The target was a Cdc6 C-terminal domain-containing protein, and the sequence used may represent a single domain of it. Its binding site was largely helical, with a few loop residues, and mixed hydrophobic side chains with lysines, glutamates and glutamines.

Target sequence: MDKKEIQQTILDILKKLRPTKWGASHTEEKNLFKRFPKHMRGTKQVKKVLEELYQLGFINKYKKTGETHVSLNIRKKKEIEQFLEE

The binder was a nanobody (VHH) that began with this sequence: EVQVVESGGGLVQPGGSLRLSCAASGFTSTNGYSVVAWYRQAPGNQHERVAIISRKGFTLYPDSVKGRFTISRDNAKNTGYLQMNSLKSEDTAVYYCARAEYWPFDESDIDYWGQGTQVTVSS

All structures and outcomes here were computed, and none rests on a measurement of affinity. Residues are numbered sequentially along each chain, not by an antibody scheme.

In the starting model, the binder's CDR3 lay against target residues including K3, Q7, K48 and E52, while CDR2 reached L56, E79 and the terminal E86. The binder's framework residue R49 formed a salt bridge with target E52. Each round tested one replacement against the baseline, meaning the best design up to that point.

The first round made Y102D in CDR3, where the tyrosine had rested against target K3, K4 and Q7. The variant came out far behind in the prediction, and no reliable binding arrangement was found for it. Although an aspartate might seem suited to neighbouring lysines, its charge probably could not make up for the broad surface that a ring offers to their long side chains.

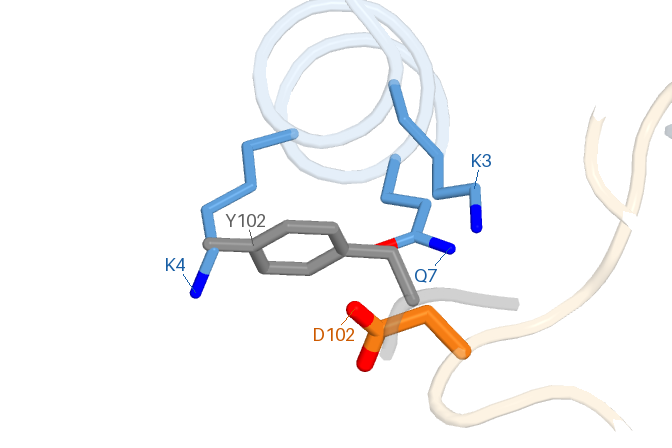
Y102D is shown with the old side chain in gray, the new one in orange, and target K3, K4 and Q7 in blue. In every panel, a dashed line is a polar contact in that particular model; a bond that most other predictions lack is treated as absent in the text.

Next came W103L, at a CDR3 tryptophan that hydrogen-bonded to target E52 and lay against L56 and F83. This also fell far behind, and the binder could not be placed with confidence. Leucine is hydrophobic, but it lacks both the size of the indole and its hydrogen-bond donor, and either loss may have mattered.

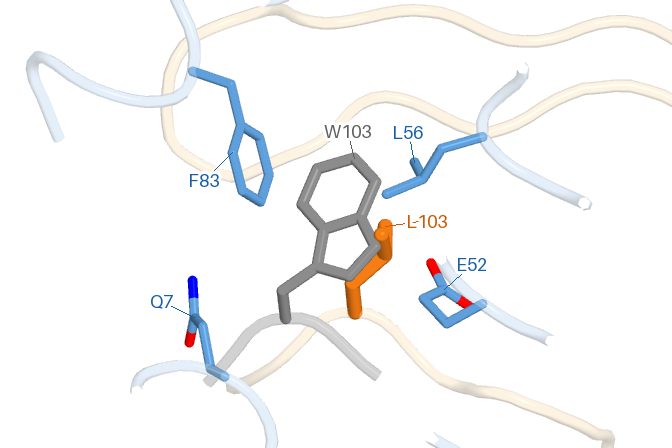
W103L is shown with target Q7, E52, L56 and F83.

The replacement I110L altered a CDR3 residue that only grazed target K3. The prediction put it behind the baseline and yielded no dependable complex. So slight a contact did not explain the result, although the branching of isoleucine may have helped to shape the loop.

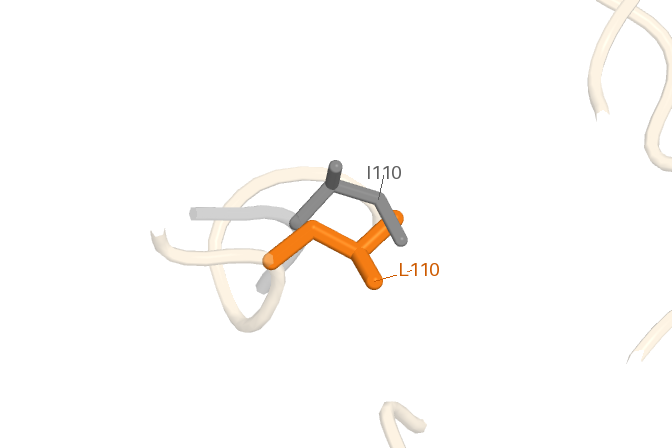
I110L is shown with no target residue near enough to draw.

In the following round, D109G removed a CDR3 side chain. The aspartate had lain against target K3 and made a backbone hydrogen bond with it. The variant came out about level and was not kept. Glycine hardly reached K3, and two other bonds disappeared: the hydrogen bond from binder W103 to target E52 and the salt bridge from binder D106 to target K48. The contacts did not reveal why these losses cost so little.

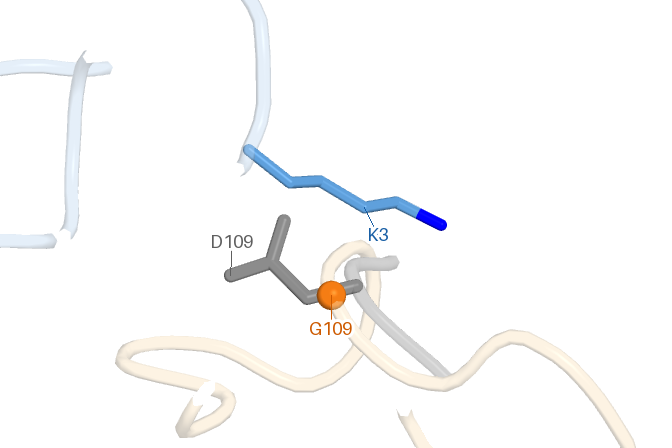
D109G is shown beside target K3.

The same aspartate, with its hold on target K3, was then replaced in D109S. This variant came out ahead in the prediction and became the baseline. Serine only brushed K3, and binder D106 lost its contact and salt bridge with target K48, but binder F105 gained contacts with target L56 and F83. A neutral polar residue may have let the loop settle differently without making it as flexible as glycine would.

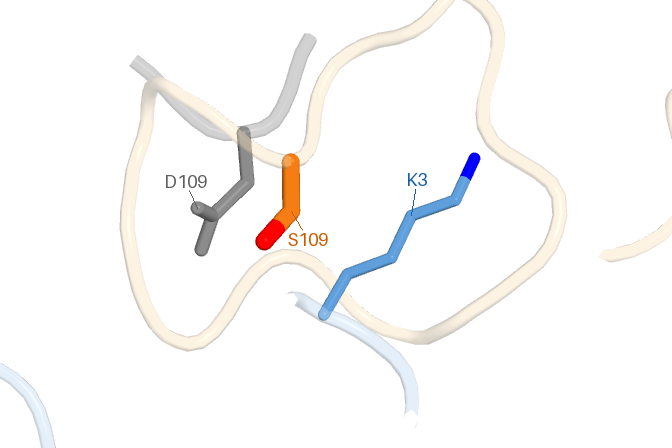
D109S is shown beside target K3.

E101R reversed the charge of a CDR3 residue that formed a salt bridge with target K3 in this baseline. It came out behind. The arginine found no lasting partner, while binder Y102 lost touch with target K3 and binder F105 with target L56. Putting a positive charge near the lysine probably removed an attraction and disturbed the adjacent part of the loop.

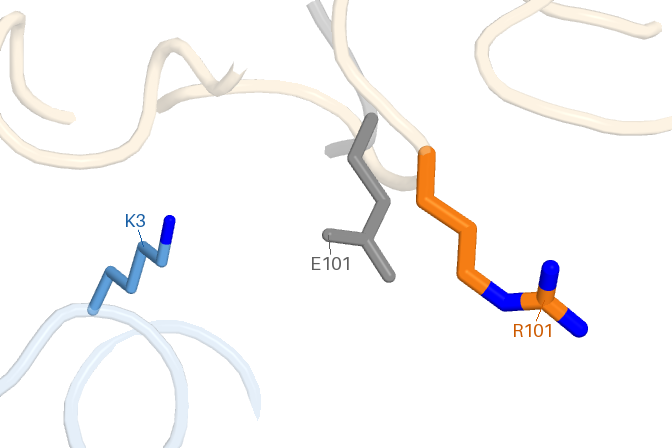
E101R is shown with target K3.

The next replacement, F105V, reduced a CDR3 side chain that touched target I6, I10, V49, E52, L53, L56 and F83. The prediction placed it far ahead, and it was carried forward. Valine occupied a smaller patch formed by target I6, K48, V49 and E52. Meanwhile Y33, in the binder's CDR1, gained contacts with target Q7 and L11 and a hydrogen bond to the backbone of F83. The bulky ring may have propped the surfaces apart despite its extensive contacts, whereas a compact hydrophobic group allowed another loop to engage.

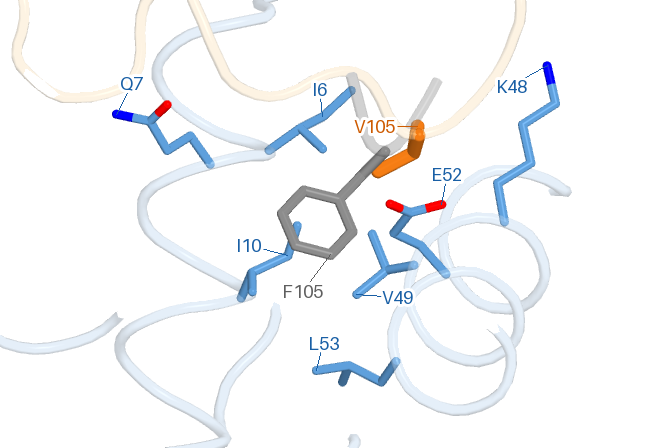
F105V is shown among target I6, Q7, I10, K48, V49, E52 and L53.

In CDR2, L60H replaced a leucine that leaned on target L56. The variant came out ahead, and the histidine joined S109 and V105 in the baseline. It kept the L56 contact, added one with target Q55 and hydrogen-bonded to the backbone of that glutamine. The likely advantage was a ring that could cover a hydrophobic neighbour while also satisfying a polar group.

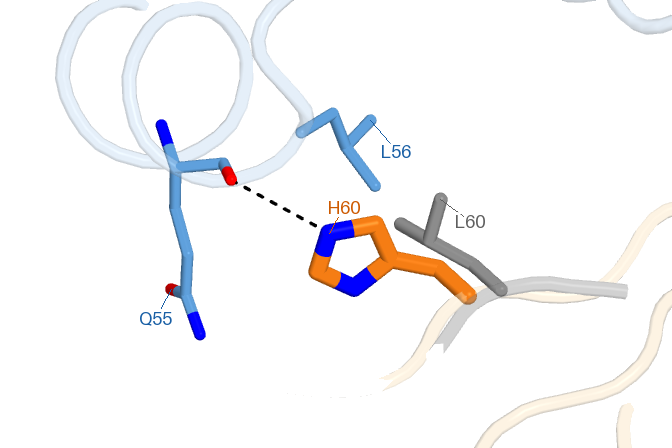
L60H is shown with target Q55 and L56.

Y102A cut back the CDR3 tyrosine that still lay across target K3, K4 and Q7. In the prediction it fell behind the baseline. Alanine stayed in touch with K3 and Q7 but no longer reached K4, which suggested that the length and area of the tyrosine contributed to the fit.

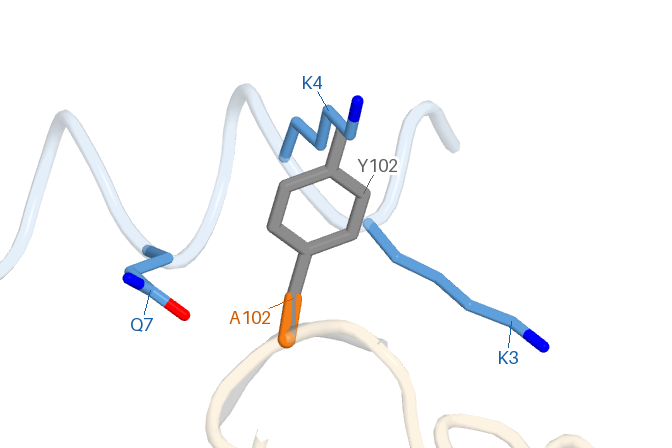
Y102A is shown against target K3, K4 and Q7.

The round after that made Y33F in CDR1. The tyrosine had contacted target Q7 and E86 and hydrogen-bonded to the backbone of F83. The two designs came out roughly even, so tyrosine stayed. Phenylalanine lost the hydrogen bond but sat against target Q7, L11, F83 and E86, implying that the ring could serve here without its hydroxyl.

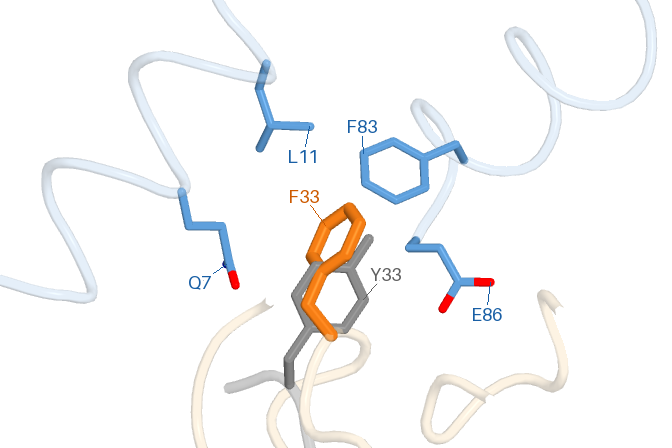
Y33F is shown with target Q7, L11, F83 and E86.

K56Y changed a CDR2 lysine that ran alongside target E86 and made a backbone hydrogen bond with it. The variant came out far behind, with no trustworthy placement on the target. As the final residue of the modelled chain, E86 presented a strongly acidic spot, which a flexible, positive lysine probably suited better than a bulky neutral ring.

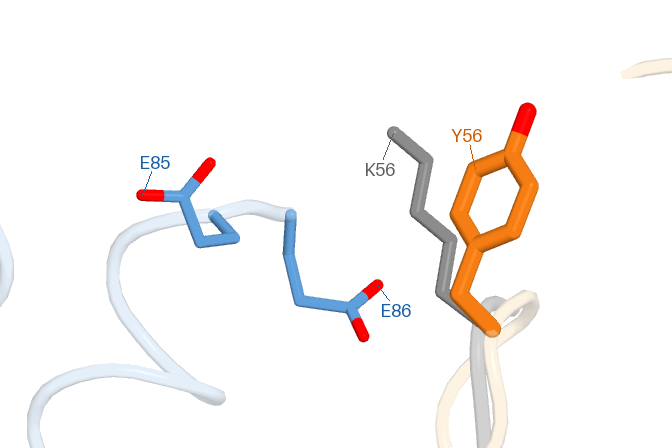
K56Y is shown near target E85 and E86, with the variant laid onto the earlier design's pose.

K56I put a branched hydrophobic residue in place of the same lysine beside target E86. It too landed far behind in the prediction. The binder adopted a different pose, in which I56 touched target K3, I6, Q7 and E52 and made a backbone hydrogen bond with Q7. These new contacts therefore did not add to the original interface. Together, the replacements at this position suggested that lysine helped to hold CDR2 at the target's acidic end.

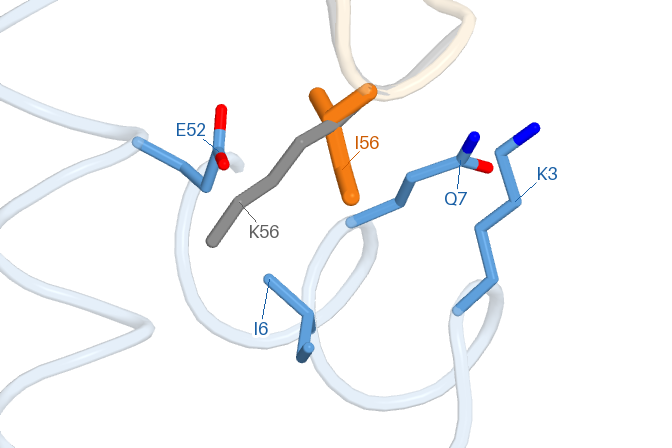
K56I is shown with target K3, I6, Q7 and E52, with the old binder laid onto the new pose.

Back in CDR3, V105E introduced a charge where valine nestled among target I6, K48, V49 and E52. The prediction left it far behind and gave no convincing complex. Although K48 offered a possible partner, the carboxylate would probably have had to shed water beside hydrophobic residues and approach the like charge of E52.

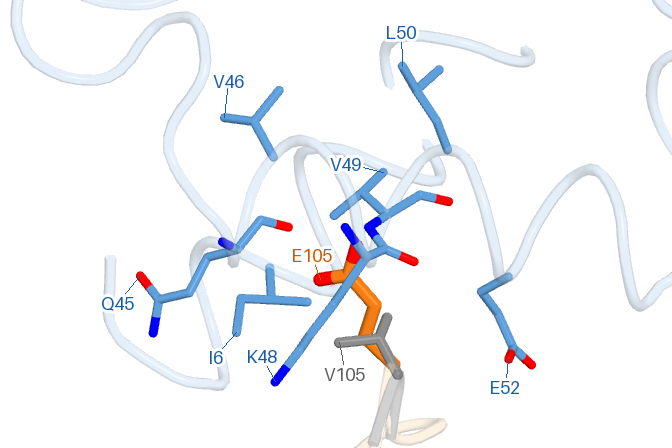
V105E is shown near target I6, K48, V49 and E52, with the variant laid onto the earlier design's pose.

G57S added a small side chain to CDR2, at a glycine that had only glancing contact with target Q82 and E86. It came out neither ahead nor behind, and the baseline stood. Serine remained just as peripheral to those residues, so the position appeared to have room for it but no useful partner.

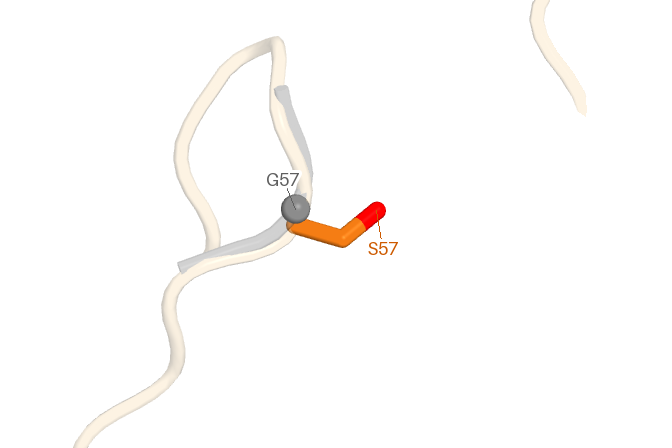
G57S is shown with no target residue close enough to include.

The neighbouring replacement, F58N, removed a binder ring that lay against target L56, E79, Q82, F83 and the target's own F58. This variant finished far behind in the prediction, and its position on the target was uncertain. A short polar amide presumably could not cover the leucine and aromatic rings of this patch as phenylalanine had.

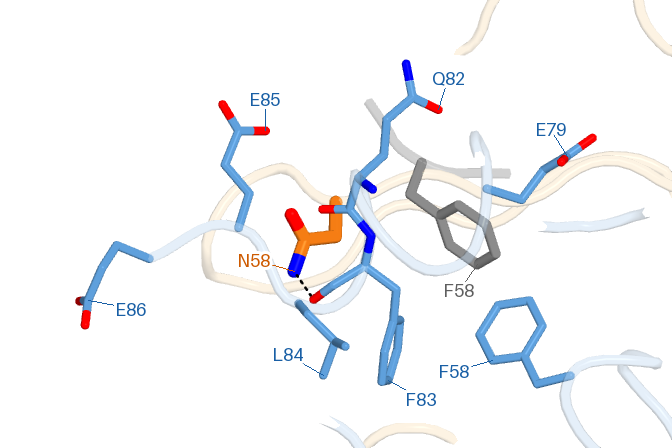
Binder F58N is shown with target residues including F58, E79, Q82 and F83.

Y102D was then tried on the baseline carrying H60, V105 and S109, where the tyrosine again spanned target K3, K4 and Q7. It came out far behind, as it had on the starting design. This time a complex was modelled, with aspartate touching only Q7. Since alanine had cost less, the short charged group seemed to carry a penalty beyond the loss of the ring, perhaps from being partly withdrawn from water.

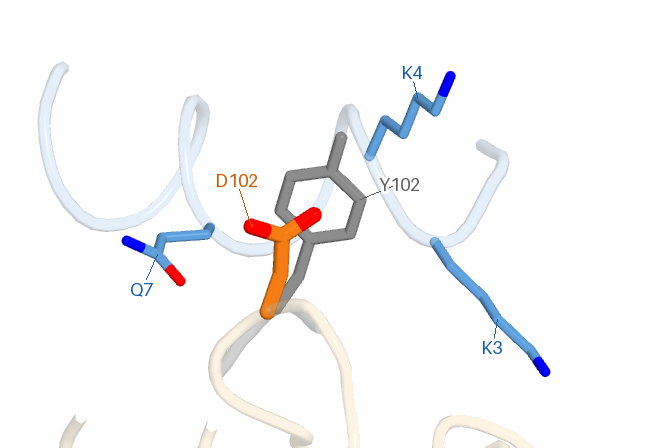
Y102D is shown beside target K3, K4 and Q7.

S108Y enlarged a CDR3 serine that just skimmed target K3. The prediction was essentially a tie, and serine was retained. Tyrosine made only marginal contact with target K3 and K48, so most of its added surface probably went unused.

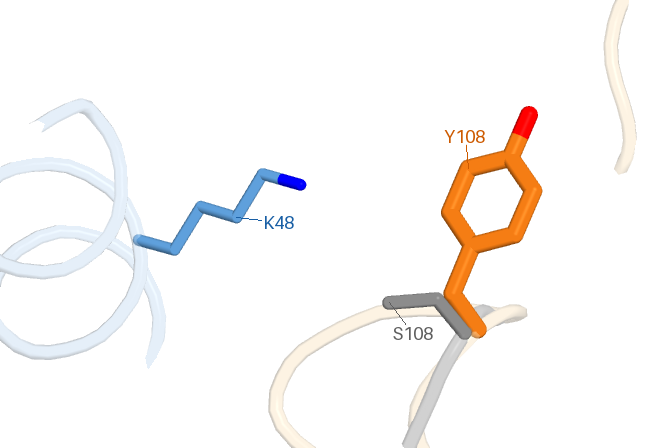
S108Y is shown near target K48.

S109Q lengthened the adjacent serine, which lightly touched target K3 and I6. The variant came out level with the baseline and was not adopted. Glutamine rested more fully against K3 without a predicted benefit, consistent with a position that accepted neutral polar side chains of different lengths.

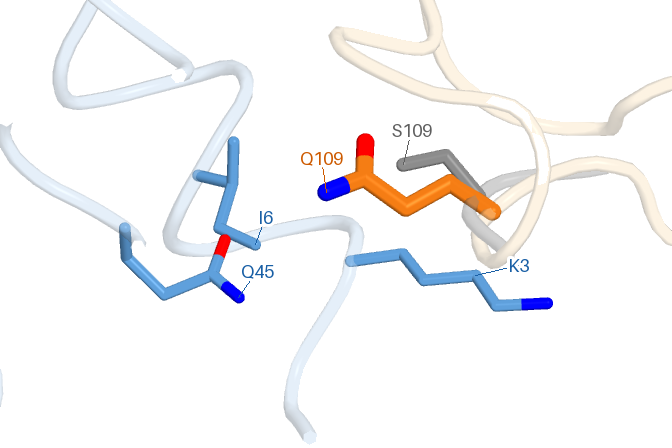
S109Q is shown with target K3, I6 and Q45.

The best design overall combined L60H, F105V and D109S. It came out far ahead of the starting nanobody in the prediction, and its interface was modelled with confidence.

Final sequence: EVQVVESGGGLVQPGGSLRLSCAASGFTSTNGYSVVAWYRQAPGNQHERVAIISRKGFTHYPDSVKGRFTISRDNAKNTGYLQMNSLKSEDTAVYYCARAEYWPVDESSIDYWGQGTQVTVSS

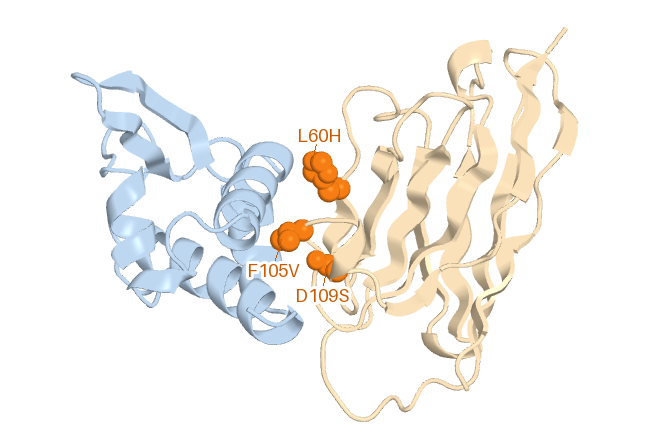
The whole final complex is shown with the target in pale blue, the binder in pale orange, and the side chains that differ from the start as orange spheres.

Against this target, the predictions favored aromatic side chains at the binder's main contact points: F58 on the patch around target F58 and F83, Y102 across target K3, K4 and Q7, and W103 against target L56 and F83 with a hydrogen bond to E52. Binder position 105 differed, since compact, hydrophobic valine did far better there than phenylalanine or glutamate. At binder position 33, tyrosine and phenylalanine served about equally.

Around these contacts, the predictions favored matched polar groups, with binder K56 at target E86, H60 at the backbone of target Q55, and glutamate over arginine at position 101 near target K3. Serine or glutamine suited binder position 109, while positions 57 and 108 tolerated the replacements tried without gain. The final model also held salt bridges from binder R49, D106 and D111 to target E52, K48 and K3, respectively, and a hydrogen bond from binder S54 to target E86, although those binder residues were never varied. The binder changes to avoid, as far as the predictions showed, were removing the rings at 58, 102 or 103, placing an acid at 102 or 105, exchanging K56 for a bulky uncharged residue, and even the conservative shift from isoleucine to leucine at 110.